The target is a ferrous iron transporter FeoA-like domain-containing protein from Butyricicoccus.

Target sequence: MTCCKSSLSQMPAGQQAVIGRIEVPETLAERLTALGILEGTTVKCLGAGPLGDPVAYEVRRTVIALRRADCMGIEVC

Starting nanobody, numbered sequentially along the chain: QVQLQESGGGLVQAGESLRLSCAASGGSSSPHASGWFRQAPGKEREFVASILTKTGIIYAMDFVKGRFTISRDNSKNTLYLQMNSLKPEDTAVYYCAAVFATRRSGRVRLYAYWGQGTQVTVSS

Structure prediction before any mutation:
Amino acid sequence: MTCCKSSLSQMPAGQQAVIGRIEVPETLAERLTALGILEGTTVKCLGAGPLGDPVAYEVRRTVIALRRADCMGIEVC
Amino acid sequence: QVQLQESGGGLVQAGESLRLSCAASGGSSSPHASGWFRQAPGKEREFVASILTKTGIIYAMDFVKGRFTISRDNSKNTLYLQMNSLKPEDTAVYYCAAVFATRRSGRVRLYAYWGQGTQVTVSS
């Protein structure tokens, strides 16, 4: 099955997807690696805060907040 | 090219222990991080635990805290998972992963090499 190429920044609230290719700023790469968030990780978009940014994502029972700009470097399927 | 080989899997009774090993070869650099994942039949691959190579910082999922311990012997380039108090729901193929980082213009591309997996079966 060929993985569709879209980004985490395009996920509507309530949807799940599987993380594919990751290419992000260094500090985010360190956070993702430390949390075991790699290609193959399931993520659910919980929606943006009152100002529209950052966006909250649920991974494995933990919630992380990511800025939309950072989400553009994280592919989902 | 990095090659990862898991070992130590097998069939055990609930409550028993296993120690998984993952030997890495073929690479010229240390990985940024290493980790264990598992996949039961019909389920998605799930993260178990990881360890950062440089700092030794560990992250492990709540479902294994107190039972599983990840460690790494940097001199042998070998990753371990000590699995105690095993339960039938721990039955899965266990995979090790080595995560590498490449840098270009302030951005980091993360990618992983995966082992072939070792079967762990826990009977009641």
């Amino acid at each position: 099955m060929t993985c569709c190429k879209s980004s985490l920044s395009q996920m509507p609230a309530g949807q799940q997807a599987v993380i594919g290719r990751i290419e992000v700023p260094e500090t985010l790469a360190e956070r993702l690696t430390a949390l075991g968030i790699l290609e193959g990780t399931t993520v659910k978009c919980l929606g943006a805060g009152p100002l529209g940014d950052p966006v909250a994502y649920e991974v494995r029972r933990t919630v992380i907040a990511l800025r939309r700009a950072d989400c553009m470097g994280i592919e989902v399927c | 090219q990095v090659q990862l080989q898991e070992s130590g899997g097998g069939l055990v009774q609930a409550g028993e222990s296993l120690r998984l090993s993952c030997a890495a070869s073929g690479g010229s650099s240390s990985p940024h991080a290493s980790g264990w994942f598992r996949q039961a039949p019909g389920k998605e691959r799930e993260f178990v635990a990881s360890i950062l190579t440089k700092t030794g910082i560990i992250y492990a999922m709540d479902f294994v805290k107190g039972r599983f311990t990840i460690s790494r012997d940097n001199s042998k380039n070998t990753l371990y998972l000590q699995m105690n108090s095993l339960k039938p729901e721990d039955t899965a193929v266990y995979y090790c992963a080595a995560v590498f980082a490449t840098r270009r213009s302030g951005r980091v591309r993360l990618y992983a090499y995966w082992g072939q997996g070792t079967q762990v079966t826990v009977s009641s």

All structures and binding outcomes described here come from computation, not from experiment.

## Design 1: A33S

The binder's Ala33, in CDR1, has no steady contact with the target. Serine here is predicted to boost binding greatly, and this design becomes the reference. Ser33 only grazes target Thr33, while binder Glu44 and Phe47 gain contacts with target Thr42 and Leu35. The hydroxyl may help seat the binder, though so light a contact hardly explains the effect's size.

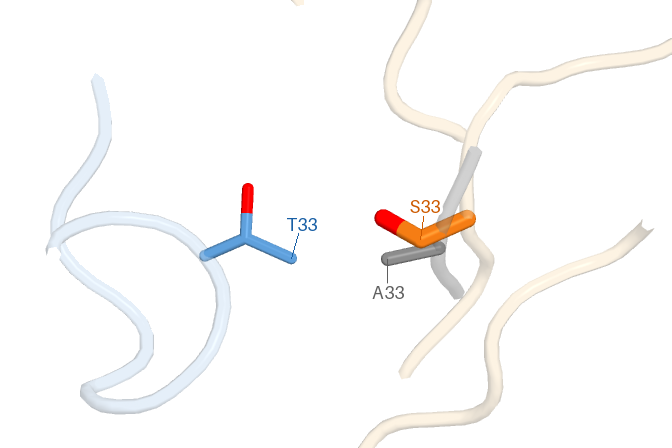
A33S beside target Thr33, with the old side chain gray, the new one orange and target residues blue. The close-ups each come from a single predicted structure, whose polar contacts are dashed; a bond that most other predictions lack is treated as absent in the text.

## Design 2: L110S

In CDR3, Leu110 forms a backbone hydrogen bond with target Ile22 and packs against Ile22 and Ala29. Predicted affinity is far lower with serine, and no reliable binding arrangement emerges. Serine could still form the backbone bond, so the missing hydrophobic side chain is the likely cause.

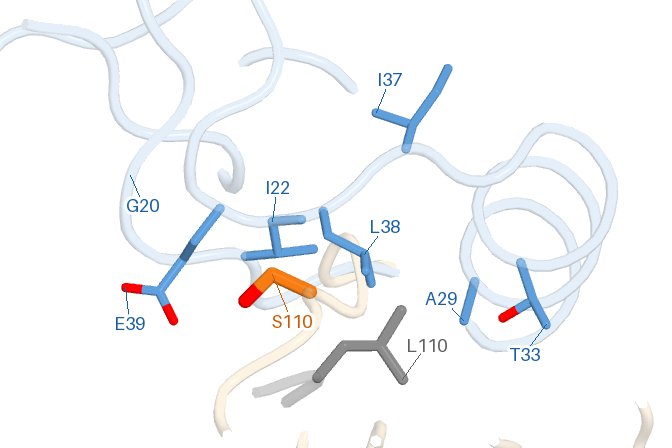
L110S laid onto the earlier pose, near target Ile22, Ala29, Thr33 and Leu38.

## Design 3: Y111F

CDR3 residue Tyr111 makes no lasting target contact. Removing its hydroxyl is expected to hurt. Phe111 also stays clear of the target; binder Leu110 gains target Thr33, and binder Glu44 loses target Thr42. These shifts offer no clear explanation.

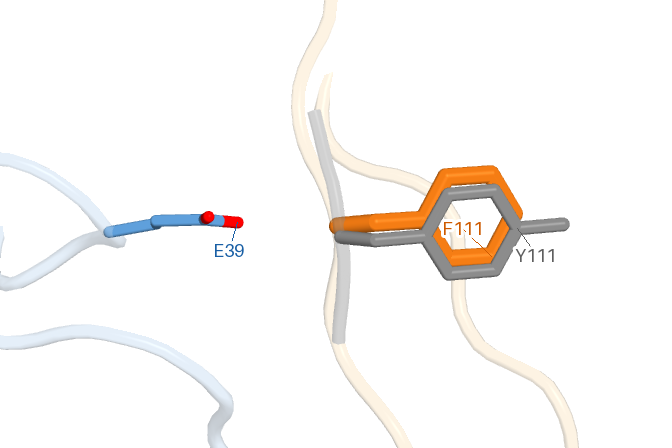
Y111F near target Glu39.

## Design 4: R109Q

Arg109 of CDR3 lies against target Arg21, bringing two positive charges together. The predicted effect of glutamine is negative. Gln109 only brushes target Arg21, Ile22 and Glu23, and contacts elsewhere rearrange. Arginine's packing may be worth more than relief from the repulsion.

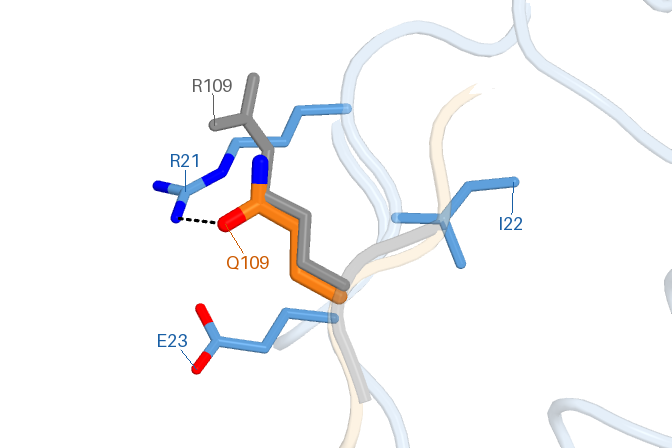
R109Q with target Arg21, Ile22 and Glu23.

## Design 5: H32F

His32 in CDR1 rests on target Thr33. Phenylalanine is predicted to stabilize the complex and joins Ser33 in the reference. Phe32 covers target Glu26, Ala29, Glu30 and Thr33, and binder Ser50 gains a hydrogen bond to the backbone of target Ala34. The nonpolar ring probably suits this helix face, where alanine leaves room and the glutamates offer their carbon chains.

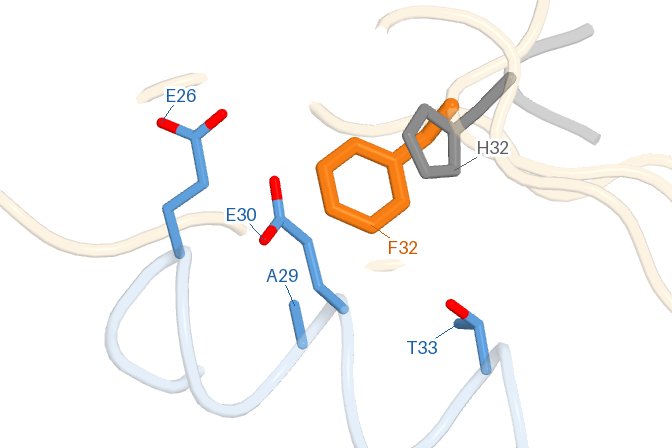
H32F with target Glu26, Ala29, Glu30 and Thr33.

## Design 6: F32I/L52I/G106L

Phe32 spans four residues of the target helix, Leu52 in CDR2 touches target Glu30, and Gly106 in CDR3 skims target Pro25 and Glu26. Together, the substitutions are predicted to diminish binding sharply. Ile32 keeps only Glu26 and Glu30, Ile52 moves to target Thr33, Leu106 adds little, and binder Ser50 loses its hydrogen bond. Reduced helix coverage may contribute, but no substitution is isolated.

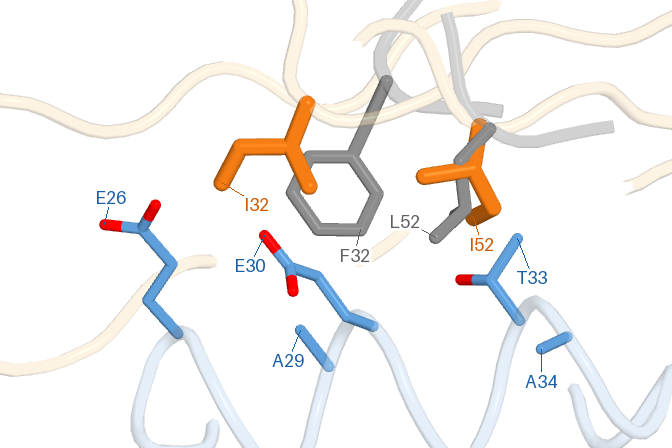
F32I and L52I with target Glu26, Ala29, Glu30, Thr33 and Ala34.

## Design 7: F32E

The binder's Phe32 packs against target Glu26, Ala29, Glu30 and Thr33. With glutamate, predicted affinity is lower. The binder adopts a different pose in which Glu32 has no stable contact, plausibly because a negative charge is unwelcome beside two target glutamates.

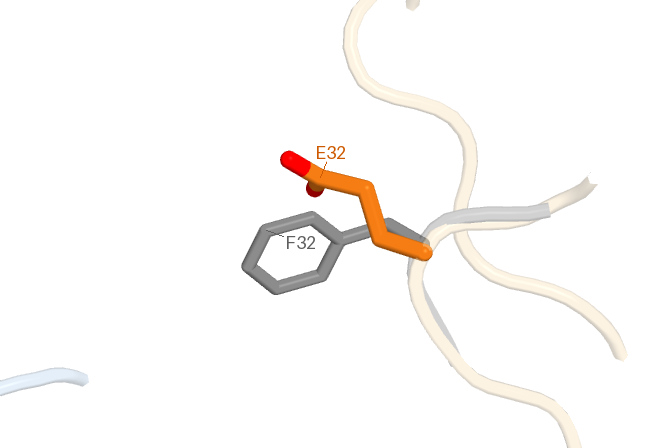
F32E with the old binder laid onto the new pose, and no target residue close enough to draw.

## Design 8: L110W

Binder Leu110 sits against target Ile22 and Ala29 and pairs with the Ile22 backbone. Tryptophan is predicted to destabilize the complex severely. Trp110 keeps these interactions and adds contacts with target Val24 and Glu26, including a hydrogen bond to the Val24 backbone. However, binder Phe32 loses target Thr33, and binder Ser50 loses target Ala34. The bulky ring may prop the rest of the interface open.

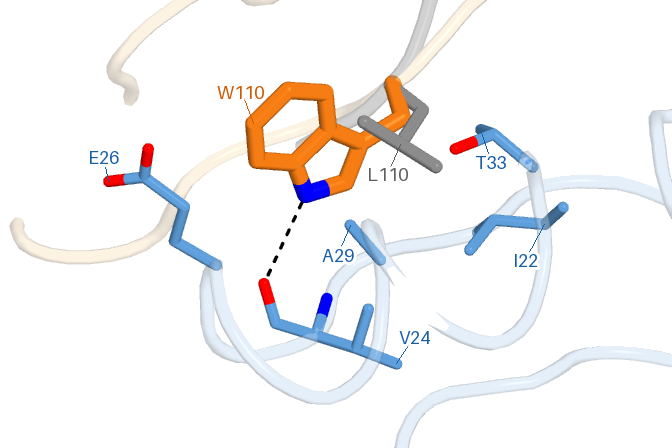
L110W with target Ile22, Val24, Glu26, Ala29 and Thr33.

## Design 9: Y59V/R107F/R109W

Tyr59 in CDR2 contacts target Ala34 and Leu35. In CDR3, Arg107 lies along target Glu23, Val24 and Pro25 and hydrogen-bonds to the Glu23 backbone, while Arg109 touches target Arg21 and Glu23. The combination is expected to hurt badly. Val59 loses Leu35, Phe107 loses the hydrogen bond, and Trp109 loses Glu23. These losses may add up, but their shares are unknown.

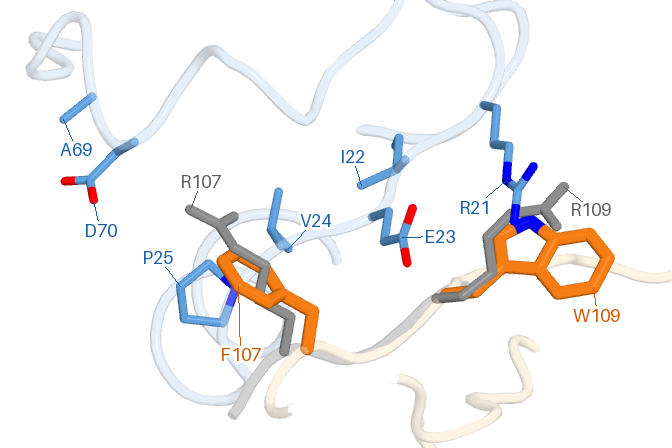
R107F and R109W with target Arg21, Glu23, Val24 and Pro25.

## Design 10: F32Y

This substitution adds a hydroxyl to binder Phe32, which covers target Glu26, Ala29, Glu30 and Thr33. The predicted effect is negative. The pose shifts and Tyr32 retains only Glu26. Binder Phe37 and Phe47 leave target Gly36, although binder Glu44 gains a salt bridge with target Arg60. The site may not accommodate a longer, polar-tipped ring.

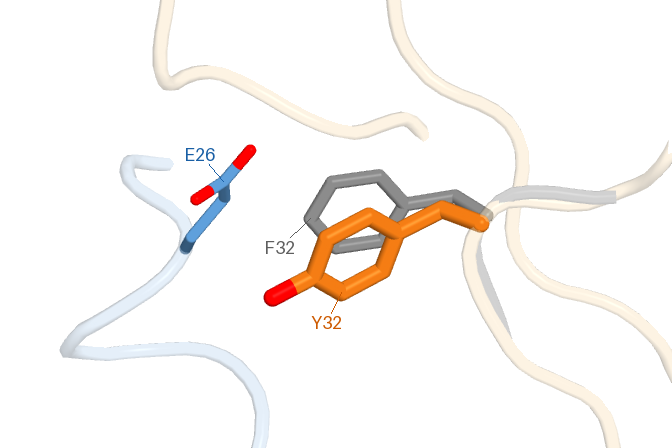
F32Y beside target Glu26, with the old binder laid onto the new pose.

## Design 11: R107Y

Binder Arg107 hydrogen-bonds to the backbone of target Glu23 and packs along Glu23, Val24 and Pro25. Predicted affinity is essentially unchanged with tyrosine, so the reference keeps arginine. Tyr107 preserves the packing without the bond, suggesting that covering this loop matters more than the bond or the positive charge.

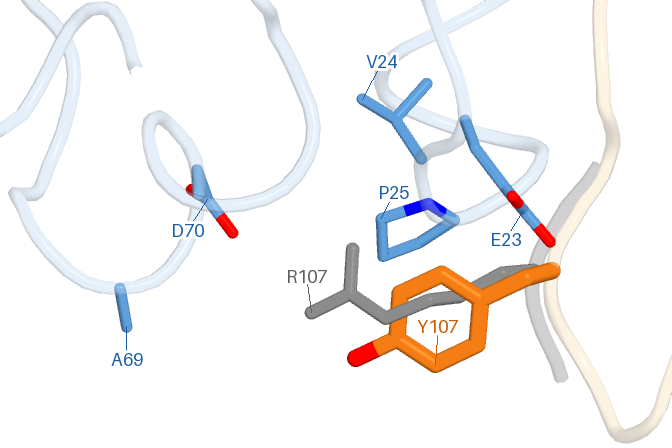
R107Y with target Glu23, Val24 and Pro25.

## Design 12: S33T/V108L/A112L

In the reference, binder Ser33 hydrogen-bonds to target Thr33. In CDR3, Val108 pairs with the backbone of target Val24 and touches target Glu26, while Ala112 has no steady contact. The three substitutions are expected to help, and all pass into the reference. Binder Thr33 keeps the hydrogen bond and adds packing, Leu108 matches valine's contacts, and Leu112 reaches target Leu38 and Glu39. The added nonpolar contact may outweigh what binder Phe32 and Trp114 lose at target Thr33 and Leu38, though no single substitution can be credited.

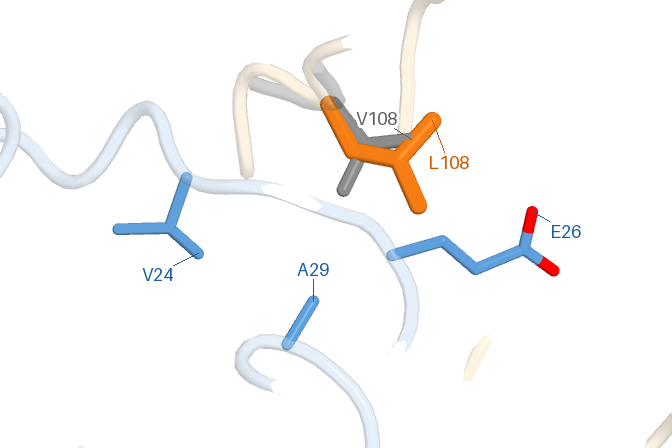
V108L with target Val24, Glu26 and Ala29.

## Design 13: S50G/Y59W/L108I

Ser50 in CDR2 hydrogen-bonds to the backbone of target Ala34. Binder Tyr59 packs against target Ala34 and Leu35, and binder Leu108 engages target Val24 and Glu26. This set is predicted to diminish binding. Trp59 and Ile108 keep the earlier contacts, with Ile108 adding target Ala29, but Gly50 disengages. Losing the serine hydroxyl is a plausible cause, though it is not tested alone.

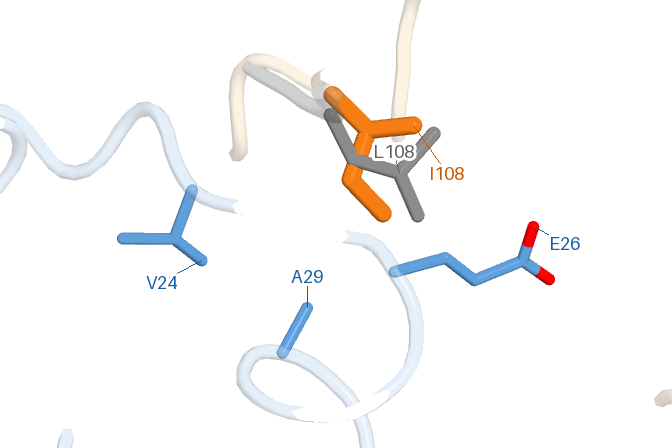
L108I with target Val24, Glu26 and Ala29.

## Design 14: T33H

The binder's Thr33 both packs against and hydrogen-bonds to the target's Thr33. Histidine is predicted to destabilize the complex. His33 retains both interactions and reaches target Ala34, but binder Ser50 loses its hydrogen bond and binder Phe47 leaves target Leu35 and Gly36. The larger side chain probably crowds its neighbors off the target.

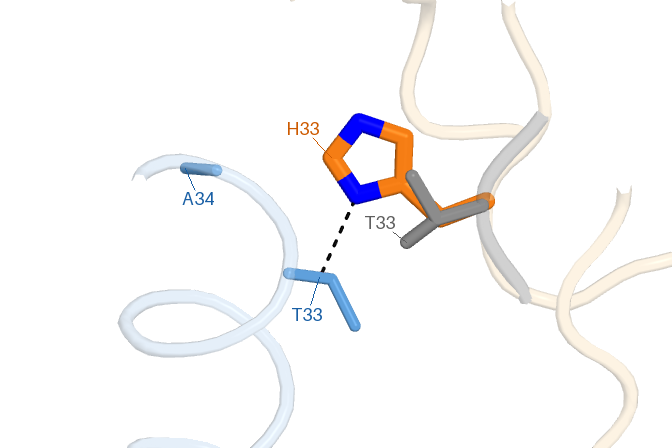
T33H with target Thr33 and Ala34.

## Design 15: F32Y/G106V/R109P

Binder Phe32 contacts target Glu26, Ala29 and Glu30, Gly106 grazes target Pro25, and Arg109 meets target Arg21 and Glu23. The predicted effect of replacing all three is strongly negative. Tyr32 keeps only Ala29, Val106 makes marginal contacts, and Pro109 keeps only Glu23. Binder Arg103 also loses its salt bridge with target Glu26. Tyrosine is already unfavorable alone in design 10, and valine and proline may additionally distort CDR3.

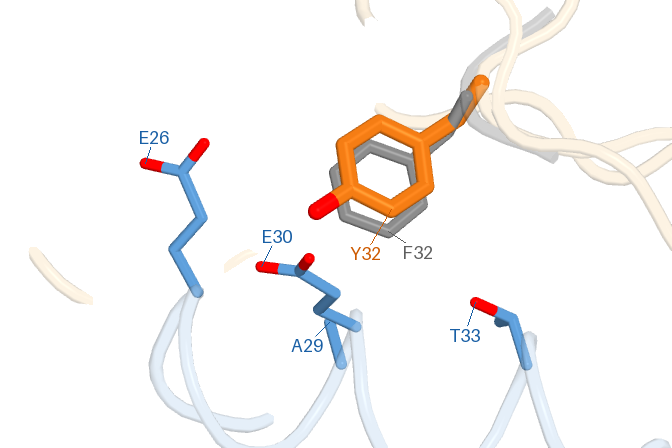
F32Y with target Glu26, Ala29, Glu30 and Thr33.

## Design 16: S50I/R103Y/R107E

Binder Ser50 and Arg107 hydrogen-bond to the backbones of target Ala34 and Glu23, respectively, and Arg103 in CDR3 forms a salt bridge with target Glu26. Predicted affinity is much lower with these substitutions. All three interactions disappear, as does the hydrogen bond between the two Thr33 residues, and Glu107 places a negative charge near target Glu23. Lost polar pairing and repulsion probably both contribute, but cannot be separated.

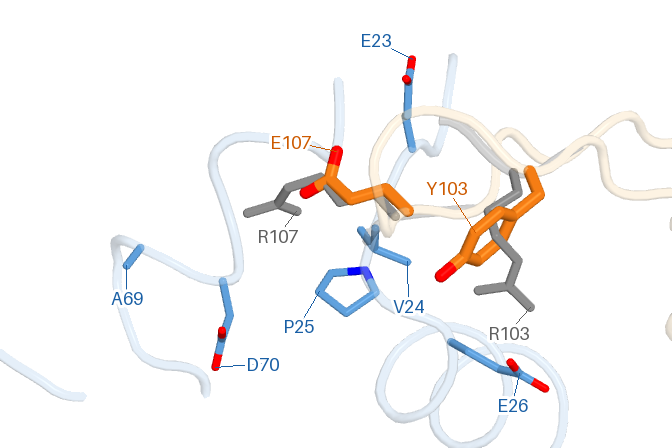
R107E and R103Y with target Glu23, Val24, Pro25 and Glu26.

## Final design and target preferences

Design 12 is the best overall, differing from the start by H32F/A33T/V108L/A112L. Its predicted affinity is far higher than the starting nanobody's, and its interface is modelled with confidence.

Final sequence: QVQLQESGGGLVQAGESLRLSCAASGGSSSPFTSGWFRQAPGKEREFVASILTKTGIIYAMDFVKGRFTISRDNSKNTLYLQMNSLKPEDTAVYYCAAVFATRRSGRLRLYLYWGQGTQVTVSS

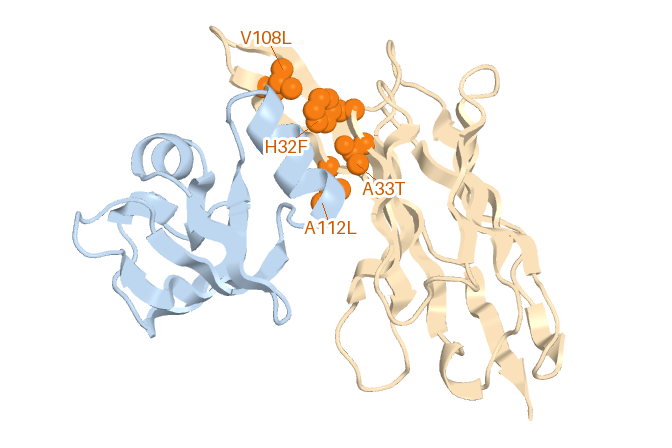
The final complex, with the target pale blue, the binder pale orange and side chains that differ from the start as orange spheres.

The predictions favor a binder whose CDR3 pairs with the backbone of target Ile22 and Val24 through positions 110 and 108, with leucine at 110 rather than a much smaller or larger side chain. On the target helix, they favor phenylalanine at binder position 32 and a small hydroxyl-bearing residue at 33, facing target Thr33. Binder Phe37, Phe47, Tyr59 and Leu112 cover the surface from target Ala34 to Glu39, although the value of Leu112 is seen only in combination.

Arginine or tyrosine serves at binder position 107, and Arg109 is preferred to glutamine despite the nearby target Arg21. Binder Ser50 and Arg103 appear worth keeping for their bonds to target Ala34 and Glu26, on evidence from combined substitutions. The predictions disfavor negative charge facing the target's glutamates, tyrosine at binder position 32, phenylalanine at 111, and bulky rings at 33 or 110 that gain local contacts while others are lost.